# An antibody Fv against a putative archaeal nucleotidyltransferase

The starting design is an antibody Fv that sits across a helix and neighbouring loops of a putative archaeal nucleotidyltransferase. All structures and binding effects described here are predicted by computation, and none is measured in a laboratory.

Target: MNASGSKISLADERRERAVEEFVKRATQRYGNRIRSVTLFGSVARGAAGEESEIDILVVIDEEDFRLRRKLIGLSFDILLETGGDLSVKVLSDRDFQARKTHSFLRNVLAEGAKLA

Starting design: VH: EVQLVQSGAEVKKPGSSVKVSCKASGGTFDLQFISWVRQAPGQGLEWMGAIYILLNTTNYAQKFQGRVTITADESTSTAYMELSSLRSEDTAVYYCARLHIVVLAFQYWGQGTLVTVSS VL: NFMLTQPHSVSESPGKTVTISCTRSSGSIGSRYVQWYQQRPGSAPTTVIYENSKRPSGVPDRFSGSIDSSSNSASLTISGLKTEDEADYYCQSSDSEFFYAVFGGGTKLTVL

Predicted structure:
Amino acid sequence: MNASGSKISLADERRERAVEEFVKRATQRYGNRIRSVTLFGSVARGAAGEESEIDILVVIDEEDFRLRRKLIGLSFDILLETGGDLSVKVLSDRDFQARKTHSFLRNVLAEGAKLA
Amino acid sequence: EVQLVQSGAEVKKPGSSVKVSCKASGGTFDLQFISWVRQAPGQGLEWMGAIYILLNTTNYAQKFQGRVTITADESTSTAYMELSSLRSEDTAVYYCARLHIVVLAFQYWGQGTLVTVSS
Amino acid sequence: NFMLTQPHSVSESPGKTVTISCTRSSGSIGSRYVQWYQQRPGSAPTTVIYENSKRPSGVPDRFSGSIDSSSNSASLTISGLKTEDEADYYCQSSDSEFFYAVFGGGTKLTVL
């Protein structure tokens, strides 16, 4: 009877660390403003792409340009610290609800992984 | 590197409850996404539910909704799965497994905990 | 919700090649990564394929994975079969809500 583990690629380990740090910092700092955090894009879909960015959609309660900049700014800090490259996109809940049946968000909802 | 060590085997009577522990070492505990998966004798793997520890967010398979409770204790780096109203068909090996959230694979598995439900 | 269907068992001789299928009941097989796990008796599962076709470090290159949109299925292929490959194999995928995991029913591989 043994516990087991698998050695995922170093690039994917850096990507996971980056996503985890983003979720941790975003929710700790701005959690009362965040409605959801969804991982999407080519990595989430299994599409080819050696150095594909990891795409994260953050839905916030209401439009706030300063909060948007802070959330995007986290991705730059995390890139420097982990080497994981995050592409953060921020929408208000109003914009999310209005556009969720349109092609972009429909694909995000169909193919993305909701983390929060 | 994450390791998951589970509590020992248990023998339970029908109608009782069992609580299985899963102690994590390595990695940052609150950033882990822990699932519980069971396997009845001679049967396949059955996902029961999961917890994302940072947010204390849980999701349960509909089959177990109302009977399963998944929790975590950060001070001991331990996740728990409690299954109530036990029946003989709940006899299984219960695994905890940690999900790699980028590749969506269960990268680390506990050794399994046999729970036997018999009169 | 969707199901993943695998053959109950497959068998093949040492040195030969076997393919284990994993068919998705609804939605596209390509919408989510497919993983494959090997489980030897008395042991926890271990990952042999992730992200449809990638191998963890330490998994022999005779293990390969693929997906096929036309049959809406994934496949695990094991070439140069060895007796140590005798195990149960499970495919797994997720849905979009809180990482709800779906496992295939499992395939017992016998190496004769």
């Amino acid at each position: 009877m043994n516990a087991s583990g698998s050695k995922i690629s170093l690039a994917d380990e850096r990507r996971e660390r980056a996503v985890e740090e983003f979720v941790k910092r975003a929710t700790q700092r701005y959690g009362n403003r965040i409605r959801s955090v969804t991982l999407f894009g080519s990595v989430a879909r299994g599409a080819a792409g050696e150095e594909s960015e990891i795409d994260i959609l953050v839905v916030i309660d209401e439009e706030d340009f300063r909060l948007r900049r802070k959330l995007i700014g986290l991705s730059f800090d995390i890139l420097l610290e982990t080497g994981g490259d995050l592409s953060v996109k921020v929408l208000s809940d109003r914009d999310f609800q209005a556009r969720k049946t349109h092609s972009f968000l429909r694909n995000v909802l169909a193919e993305g992984a909701k983390l929060a | 590197e994450v390791q998951l060590v589970q509590s020992g085997a248990e023998v339970k009577k029908p109608g009782s409850s069992v609580k299985v522990s899963c102690k994590a070492s390595g990695g940052t505990f609150d950033l882990q996404f822990i699932s519980w998966v069971r396997q009845a004798p001679g049967q396949g793997l059955e996902w029961m539910g999961a917890i994302y520890i940072l947010l204390n967010t849980t999701n349960y398979a509909q089959k177990f909704q109302g009977r399963v409770t998944i929790t975590a204790d950060e001070s001991t780096s331990t996740a728990y799965m409690e299954l109530s109203s036990l029946r003989s068909e709940d006899t299984a090996v219960y695994y905890c497994a940690r999900l790699h959230i980028v590749v969506l694979a269960f990268q680390y598995w506990g050794q399994g905990t046999l729970v036997t439900v018999s009169s | 919700n969707f199901m993943l269907t695998q053959p109950h068992s497959v068998s093949e001789s040492p040195g030969k090649t076997v393919t284990i299928s994993c068919t998705r009941s609804s939605g596209s097989i390509g919408s989510r990564y497919v993983q494959w796990y090997q489980q030897r008796p008395g042991s926890a599962p271990t990952t042999v394929i992730y992200e449809n076709s990638k191998r963890p470090s330490g998994v022999p290159d005779r293990f390969s994975g693929s997906i096929d949109s036309s049959s809406n299925s994934a496949s695990l292929t094991i070439s140069g079969l060895k007796t140590e490959d005798e195990a149960d194999y499970y495919c797994q995928s997720s849905d979009s809500e809180f990482f709800y995991a779906v496992f295939g029913g499992g395939t017992k591989l016998t190496v004769l």

Residues are numbered sequentially along each chain, not by an antibody scheme. The heavy chain follows the target helix from D12 to T27, with CDR-H3 near its beginning and CDR-H1 and CDR-H2 farther along. The light chain reaches the target around R45 and E111, and both chains meet the N-terminal stretch around target S6. Each mutant is built on and compared with the current lead, initially the starting design.

## CDR-H3 and the light-chain loops

Heavy H100R sharply decreases predicted affinity and is dropped. The histidine fits against target I8, D12 and E16. Arginine might seem suited to these acidic neighbours, but the mutant yields no reliable binding arrangement. The site plausibly accommodates a compact ring better than a long, charged side chain.

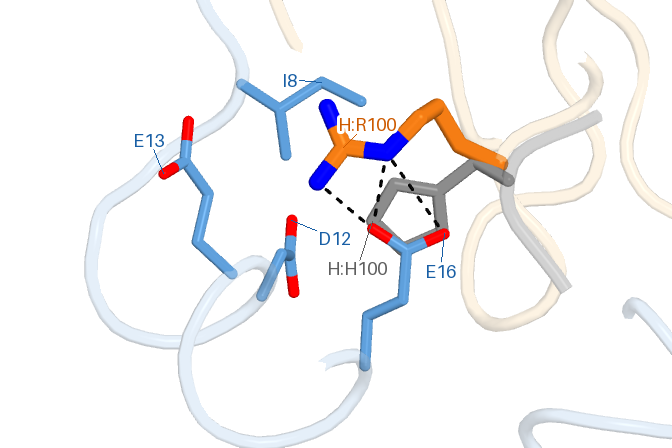
Heavy H100R near target I8, D12, E13 and E16, with the old side chain gray, the new one orange and target residues blue. Here and below, any dashes link polar atoms that lie close in one sampled model; the text goes by what most predictions agree on, which may be fewer bonds.

Light Y33P increases predicted affinity, and the mutant becomes the current lead. Tyrosine touches target V43, R45 and G46 and hydrogen-bonds to the V43 backbone. Proline keeps only R45 and G46, while heavy V102 gains contact with target V19 and light E51 with target G46. Proline restricts the backbone, so it may hold CDR-L1 in a shape that seats the whole Fv better.

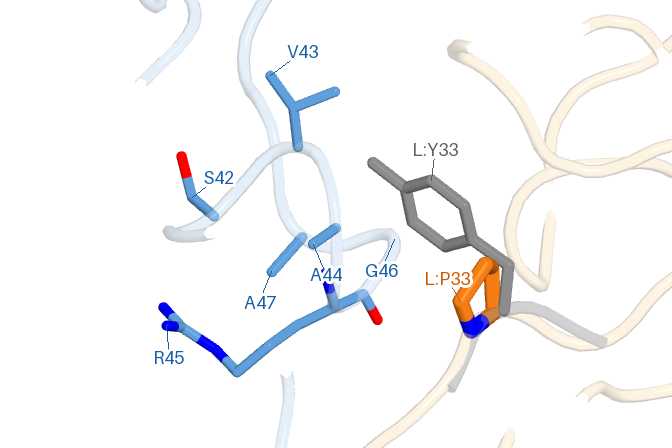
Light Y33P beside target V43, R45 and G46.

Together, light R32H, D95T and F98R increase predicted affinity, and all are carried forward. Histidine still rests on target E111, with hydrogen bonds to the backbone of E111 and G112 where arginine reaches A110 and G112. Light position 95 makes no lasting contact either way. Light R98 gives up phenylalanine's packing on target A113 and L115 and sits near the like-charged target K114, while light S96 gains a hydrogen bond to the target L109 backbone. No single mutation can take the credit.

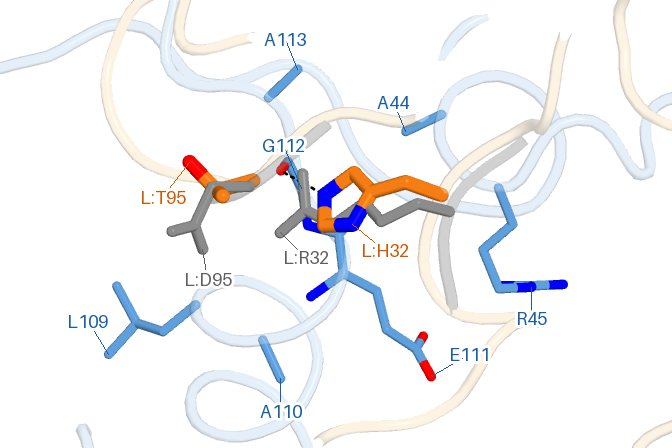
Light R32H and D95T, with target residues including L109, E111 and G112.

## The heavy chain along the target helix

With heavy L55F, predicted affinity decreases, so leucine stays. Leucine lies against target T27 and A116, and phenylalanine keeps both and adds V23. A distant contact between light V59 and target M1 disappears. The contacts do not clearly explain the decrease, though the rigid ring may fit less comfortably.

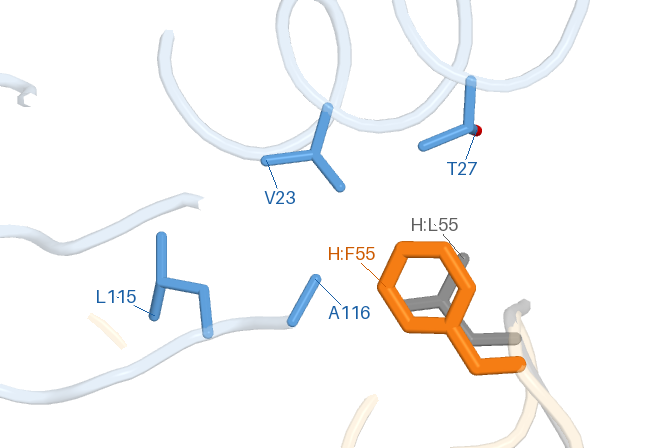
Heavy L55F among target V23, T27, L115 and A116.

Combining heavy D30Y and L31K with light Y50H decreases predicted affinity, and none is kept. Heavy Y30 replaces a salt bridge to target K24 with a hydrogen bond and packing. Heavy K31 keeps target E20 and pairs with E21, but leaves K24. Light H50 still touches target I8 but lacks tyrosine's hydrogen bond to the S9 backbone. Any of these exchanges could contribute.

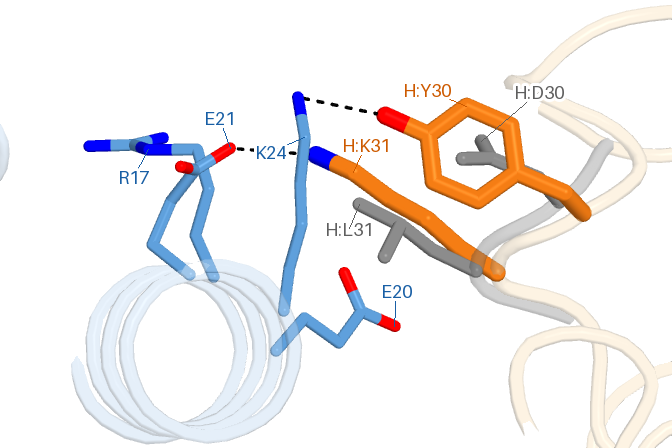
Heavy L31K and D30Y near target R17, E20, E21 and K24.

Heavy R98A, L99V and I101P together bring a large decrease in predicted affinity and are discarded. In the current lead, heavy R98 forms salt bridges with target E16 and E20, and heavy L99 only grazes E16. Heavy I101 lies against target E16 and V19 and hydrogen-bonds to E16 through its backbone. The mutant has no dependable placement. Alanine removes the charge and proline has no backbone NH to donate, both plausible costs that cannot be separated here.

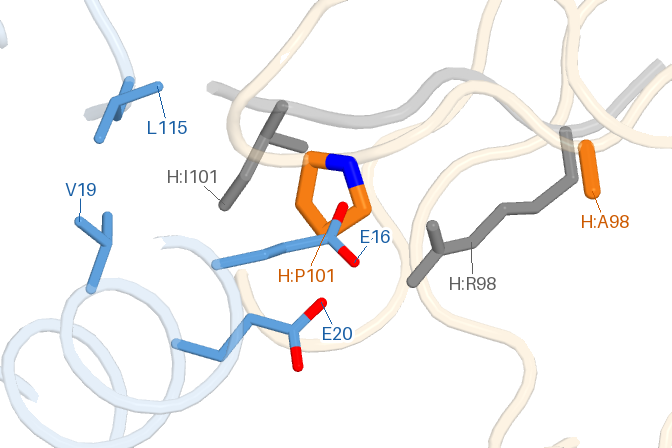
Heavy I101P and R98A laid onto the earlier design's pose, beside target E16, V19, E20 and L115.

Heavy Q32F increases predicted affinity and joins the current lead. Neither glutamine nor phenylalanine holds a stable contact with the target, so the contacts offer no explanation. An effect on the shape of CDR-H1 is possible.

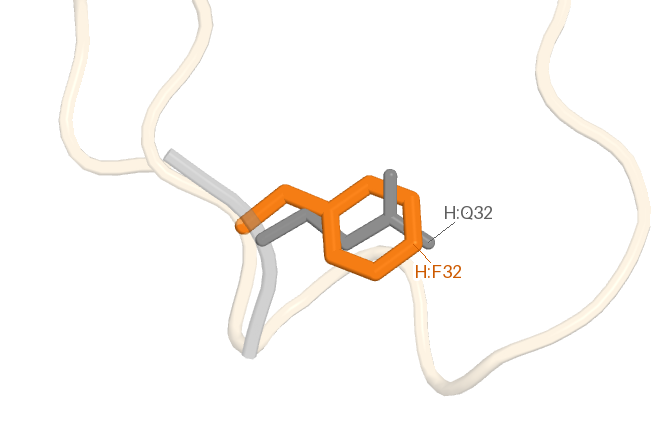
Heavy Q32F, with no target residue close enough to be drawn.

## CDR-H3, CDR-L2 and the target's N-terminal stretch

When heavy R98G is paired with light S57N, predicted affinity decreases steeply, and the current lead stands. Glycine loses the salt bridges to target E16 and E20, and heavy Q107 loses contacts with target S6 and E13. Light N57 preserves serine's packing and backbone hydrogen bond with target K7. The lost arginine is the likelier cause, although this pair does not isolate it.

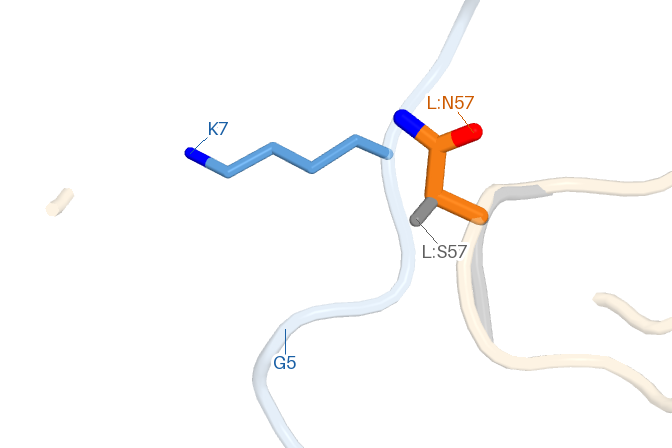
Light S57N near target G5 and K7.

Light S57Q leaves predicted affinity about the same and is not adopted. Like serine, glutamine touches target K7 and bonds to it backbone to backbone. That bond needs no particular side chain, which may explain the tolerance.

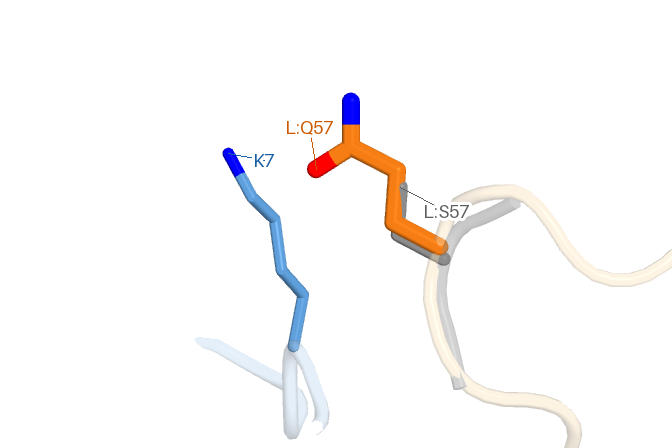
Light S57Q beside target K7.

## Around target A44

Heavy L104Y makes little difference to predicted affinity, and leucine remains. Leucine just brushes target A44, whereas tyrosine packs against A44 and A113 and hydrogen-bonds to the A44 backbone. These additions may only repay the cost of taking polar groups out of water.

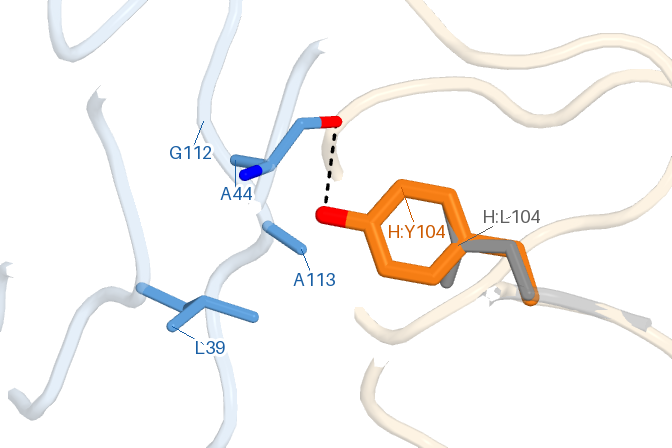
Heavy L104Y near target L39, A44, G112 and A113.

The reversion light P33Y decreases predicted affinity, so proline is retained. Proline touches target R45 and G46, while tyrosine covers V43, A44 and R45. Light E51 also loses target G46. The preference for proline thus holds in two sequence backgrounds, consistent with loop shape mattering more than side-chain reach.

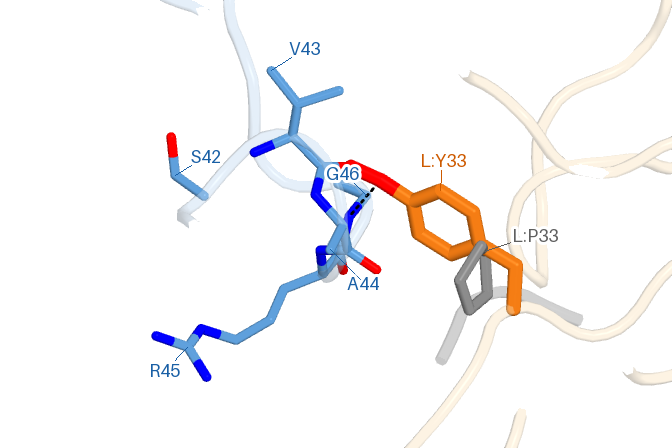
Light P33Y along target S42 to G46.

## CDR-H3 and its surroundings

Heavy I101N greatly decreases predicted affinity and is set aside. Asparagine keeps the backbone hydrogen bond and packing with target E16 but loses V19. Elsewhere, heavy L54 loses target V23, and heavy D30 loses its salt bridge to target K24. A polar amide is a poor partner for valine, and the wider losses suggest that isoleucine helps anchor the heavy chain on the helix.

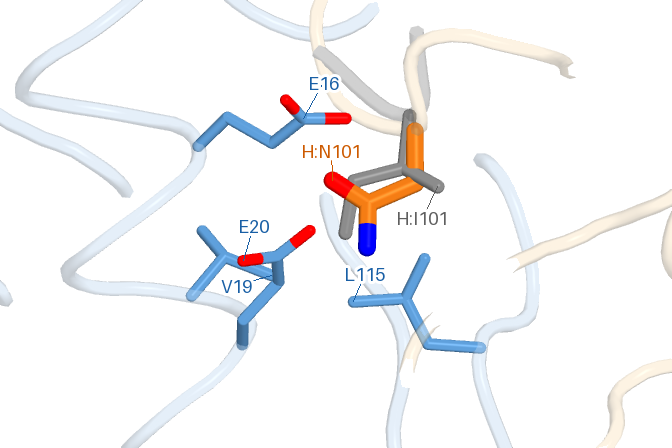
Heavy I101N near target E16, V19, E20 and L115.

With heavy F33L and A105V, predicted affinity increases, and both enter the current lead. Phenylalanine only skims target L115, and neither its replacement nor either residue at heavy position 105 makes a persistent contact. Nearby, heavy I101 gains target L115, heavy H100 trades packing on target D12 for a hydrogen bond to its backbone, and heavy V103 and Q107 lose target I8. The pair may act indirectly by repositioning CDR-H3.

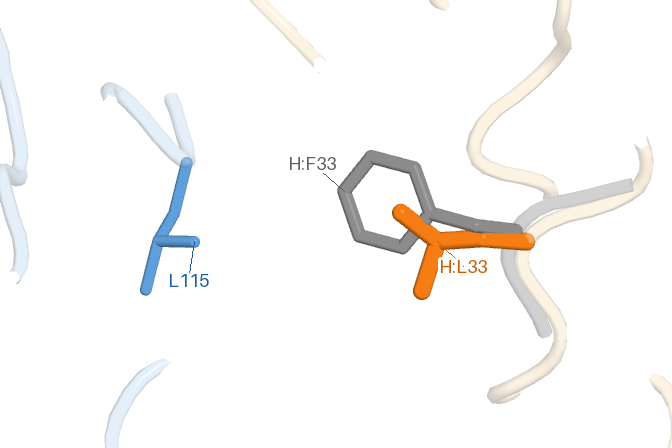
Heavy F33L near target L115.

Heavy Q107N has essentially no effect on predicted affinity, so glutamine stays. Glutamine rests on target S6 and hydrogen-bonds to its backbone. Asparagine instead makes a backbone-to-backbone bond there, and the backbone of light T47 also gains a bond to target S6. The two arrangements appear roughly equivalent.

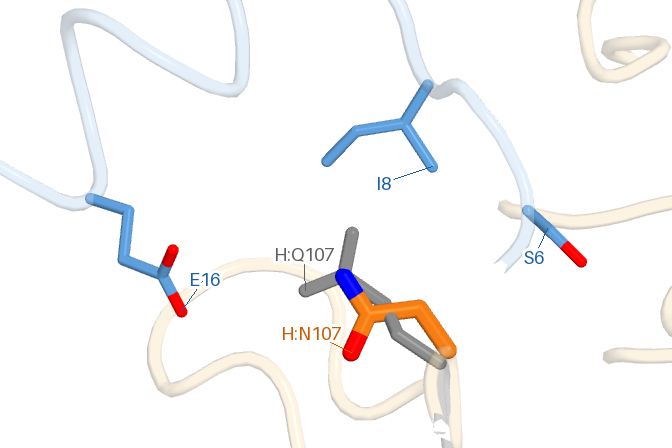
Heavy Q107N near target S6, I8 and E16.

## CDR-H1 and CDR-L3

Heavy L31I with light S96N decreases predicted affinity, and neither is carried forward. Leucine spans target E20 and K24, but isoleucine, which branches closer to the backbone, reaches only E20. Light N96 keeps serine's hydrogen bonds to the backbone of target L109 and K114. The lost K24 packing is a plausible cause, though the light mutation may contribute.

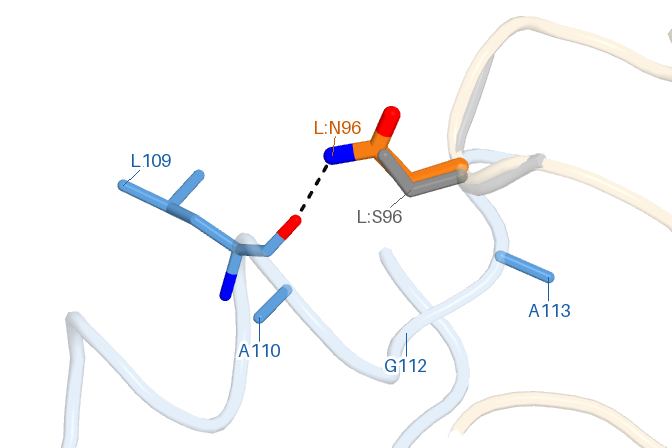
Light S96N near target L109, A110, G112 and A113.

For heavy L33V, predicted affinity increases, making this mutant the current lead. Neither residue steadily touches the target. Heavy H100 regains packing on target D12, heavy I101 exchanges target L115 for E20, and heavy Q107 gains a hydrogen bond to target E13. The smaller side chain may give CDR-H3 room to settle against the helix.

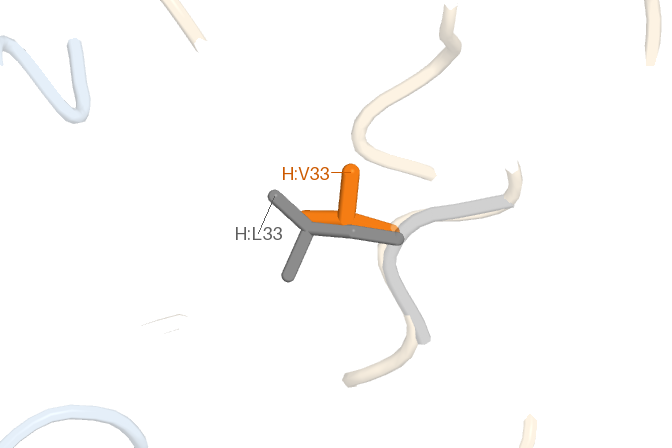
Heavy L33V, with no target residue near enough to be shown.

Heavy L31E decreases predicted affinity and is not kept. Glutamate still touches target E20 and replaces leucine's packing on target K24 with a salt bridge. It also brings negative charge close to target E20 and E21, and that repulsion, with the lost packing, probably outweighs the new pairing. Farther away, light R98 loses contact with target K114 and A116.

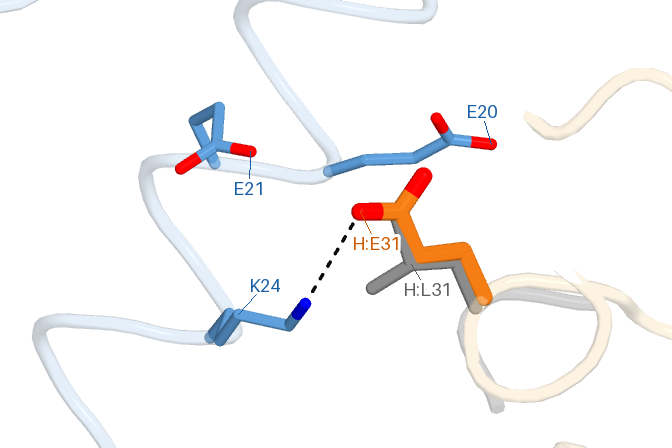
Heavy L31E beside target E20, E21 and K24.

## The whole interface

The best design overall is the heavy L33V mutant, whose predicted affinity is far higher than the start's and whose interface is modelled with confidence. Relative to the start, it carries heavy Q32F, F33V and A105V, and light R32H, Y33P, D95T and F98R.

Final design: VH: EVQLVQSGAEVKKPGSSVKVSCKASGGTFDLFVISWVRQAPGQGLEWMGAIYILLNTTNYAQKFQGRVTITADESTSTAYMELSSLRSEDTAVYYCARLHIVVLVFQYWGQGTLVTVSS VL: NFMLTQPHSVSESPGKTVTISCTRSSGSIGSHPVQWYQQRPGSAPTTVIYENSKRPSGVPDRFSGSIDSSSNSASLTISGLKTEDEADYYCQSSTSERFYAVFGGGTKLTVL

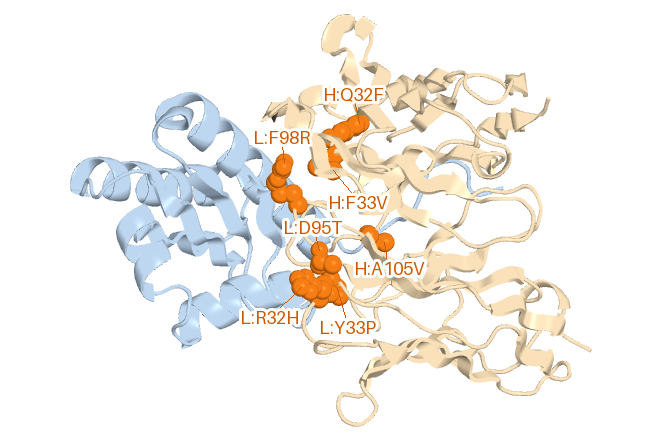
The whole final complex, with the target pale blue, the binder pale orange and side chains that differ from the start as orange spheres.

Along the target helix, the predictions favor a positive heavy R98 facing target E16 and E20, a compact heavy H100 against target I8, D12 and E16, and a hydrophobic heavy I101 on target V19. They prefer leucine at heavy 31, across target E20 and K24, and at heavy 55, against target T27 and A116. Away from direct contact, they favor phenylalanine at heavy 32 and the small, nonpolar valine at heavy 33.

On the light chain, they favor proline at 33 beside target R45 and G46, with light H32, T95 and R98 supported only as a group. Light 57 and heavy 107 hold the backbone of the target's N-terminal stretch, and each tolerates another neutral polar residue.

The predictions argue against arginine at heavy 100, a polar residue at heavy 101, negative charge at heavy 31, extra bulk at heavy 55, and combinations that remove heavy R98. Added contacts alone do not ensure higher predicted affinity, and this target appears to favor loops whose shape seats their existing contacts well.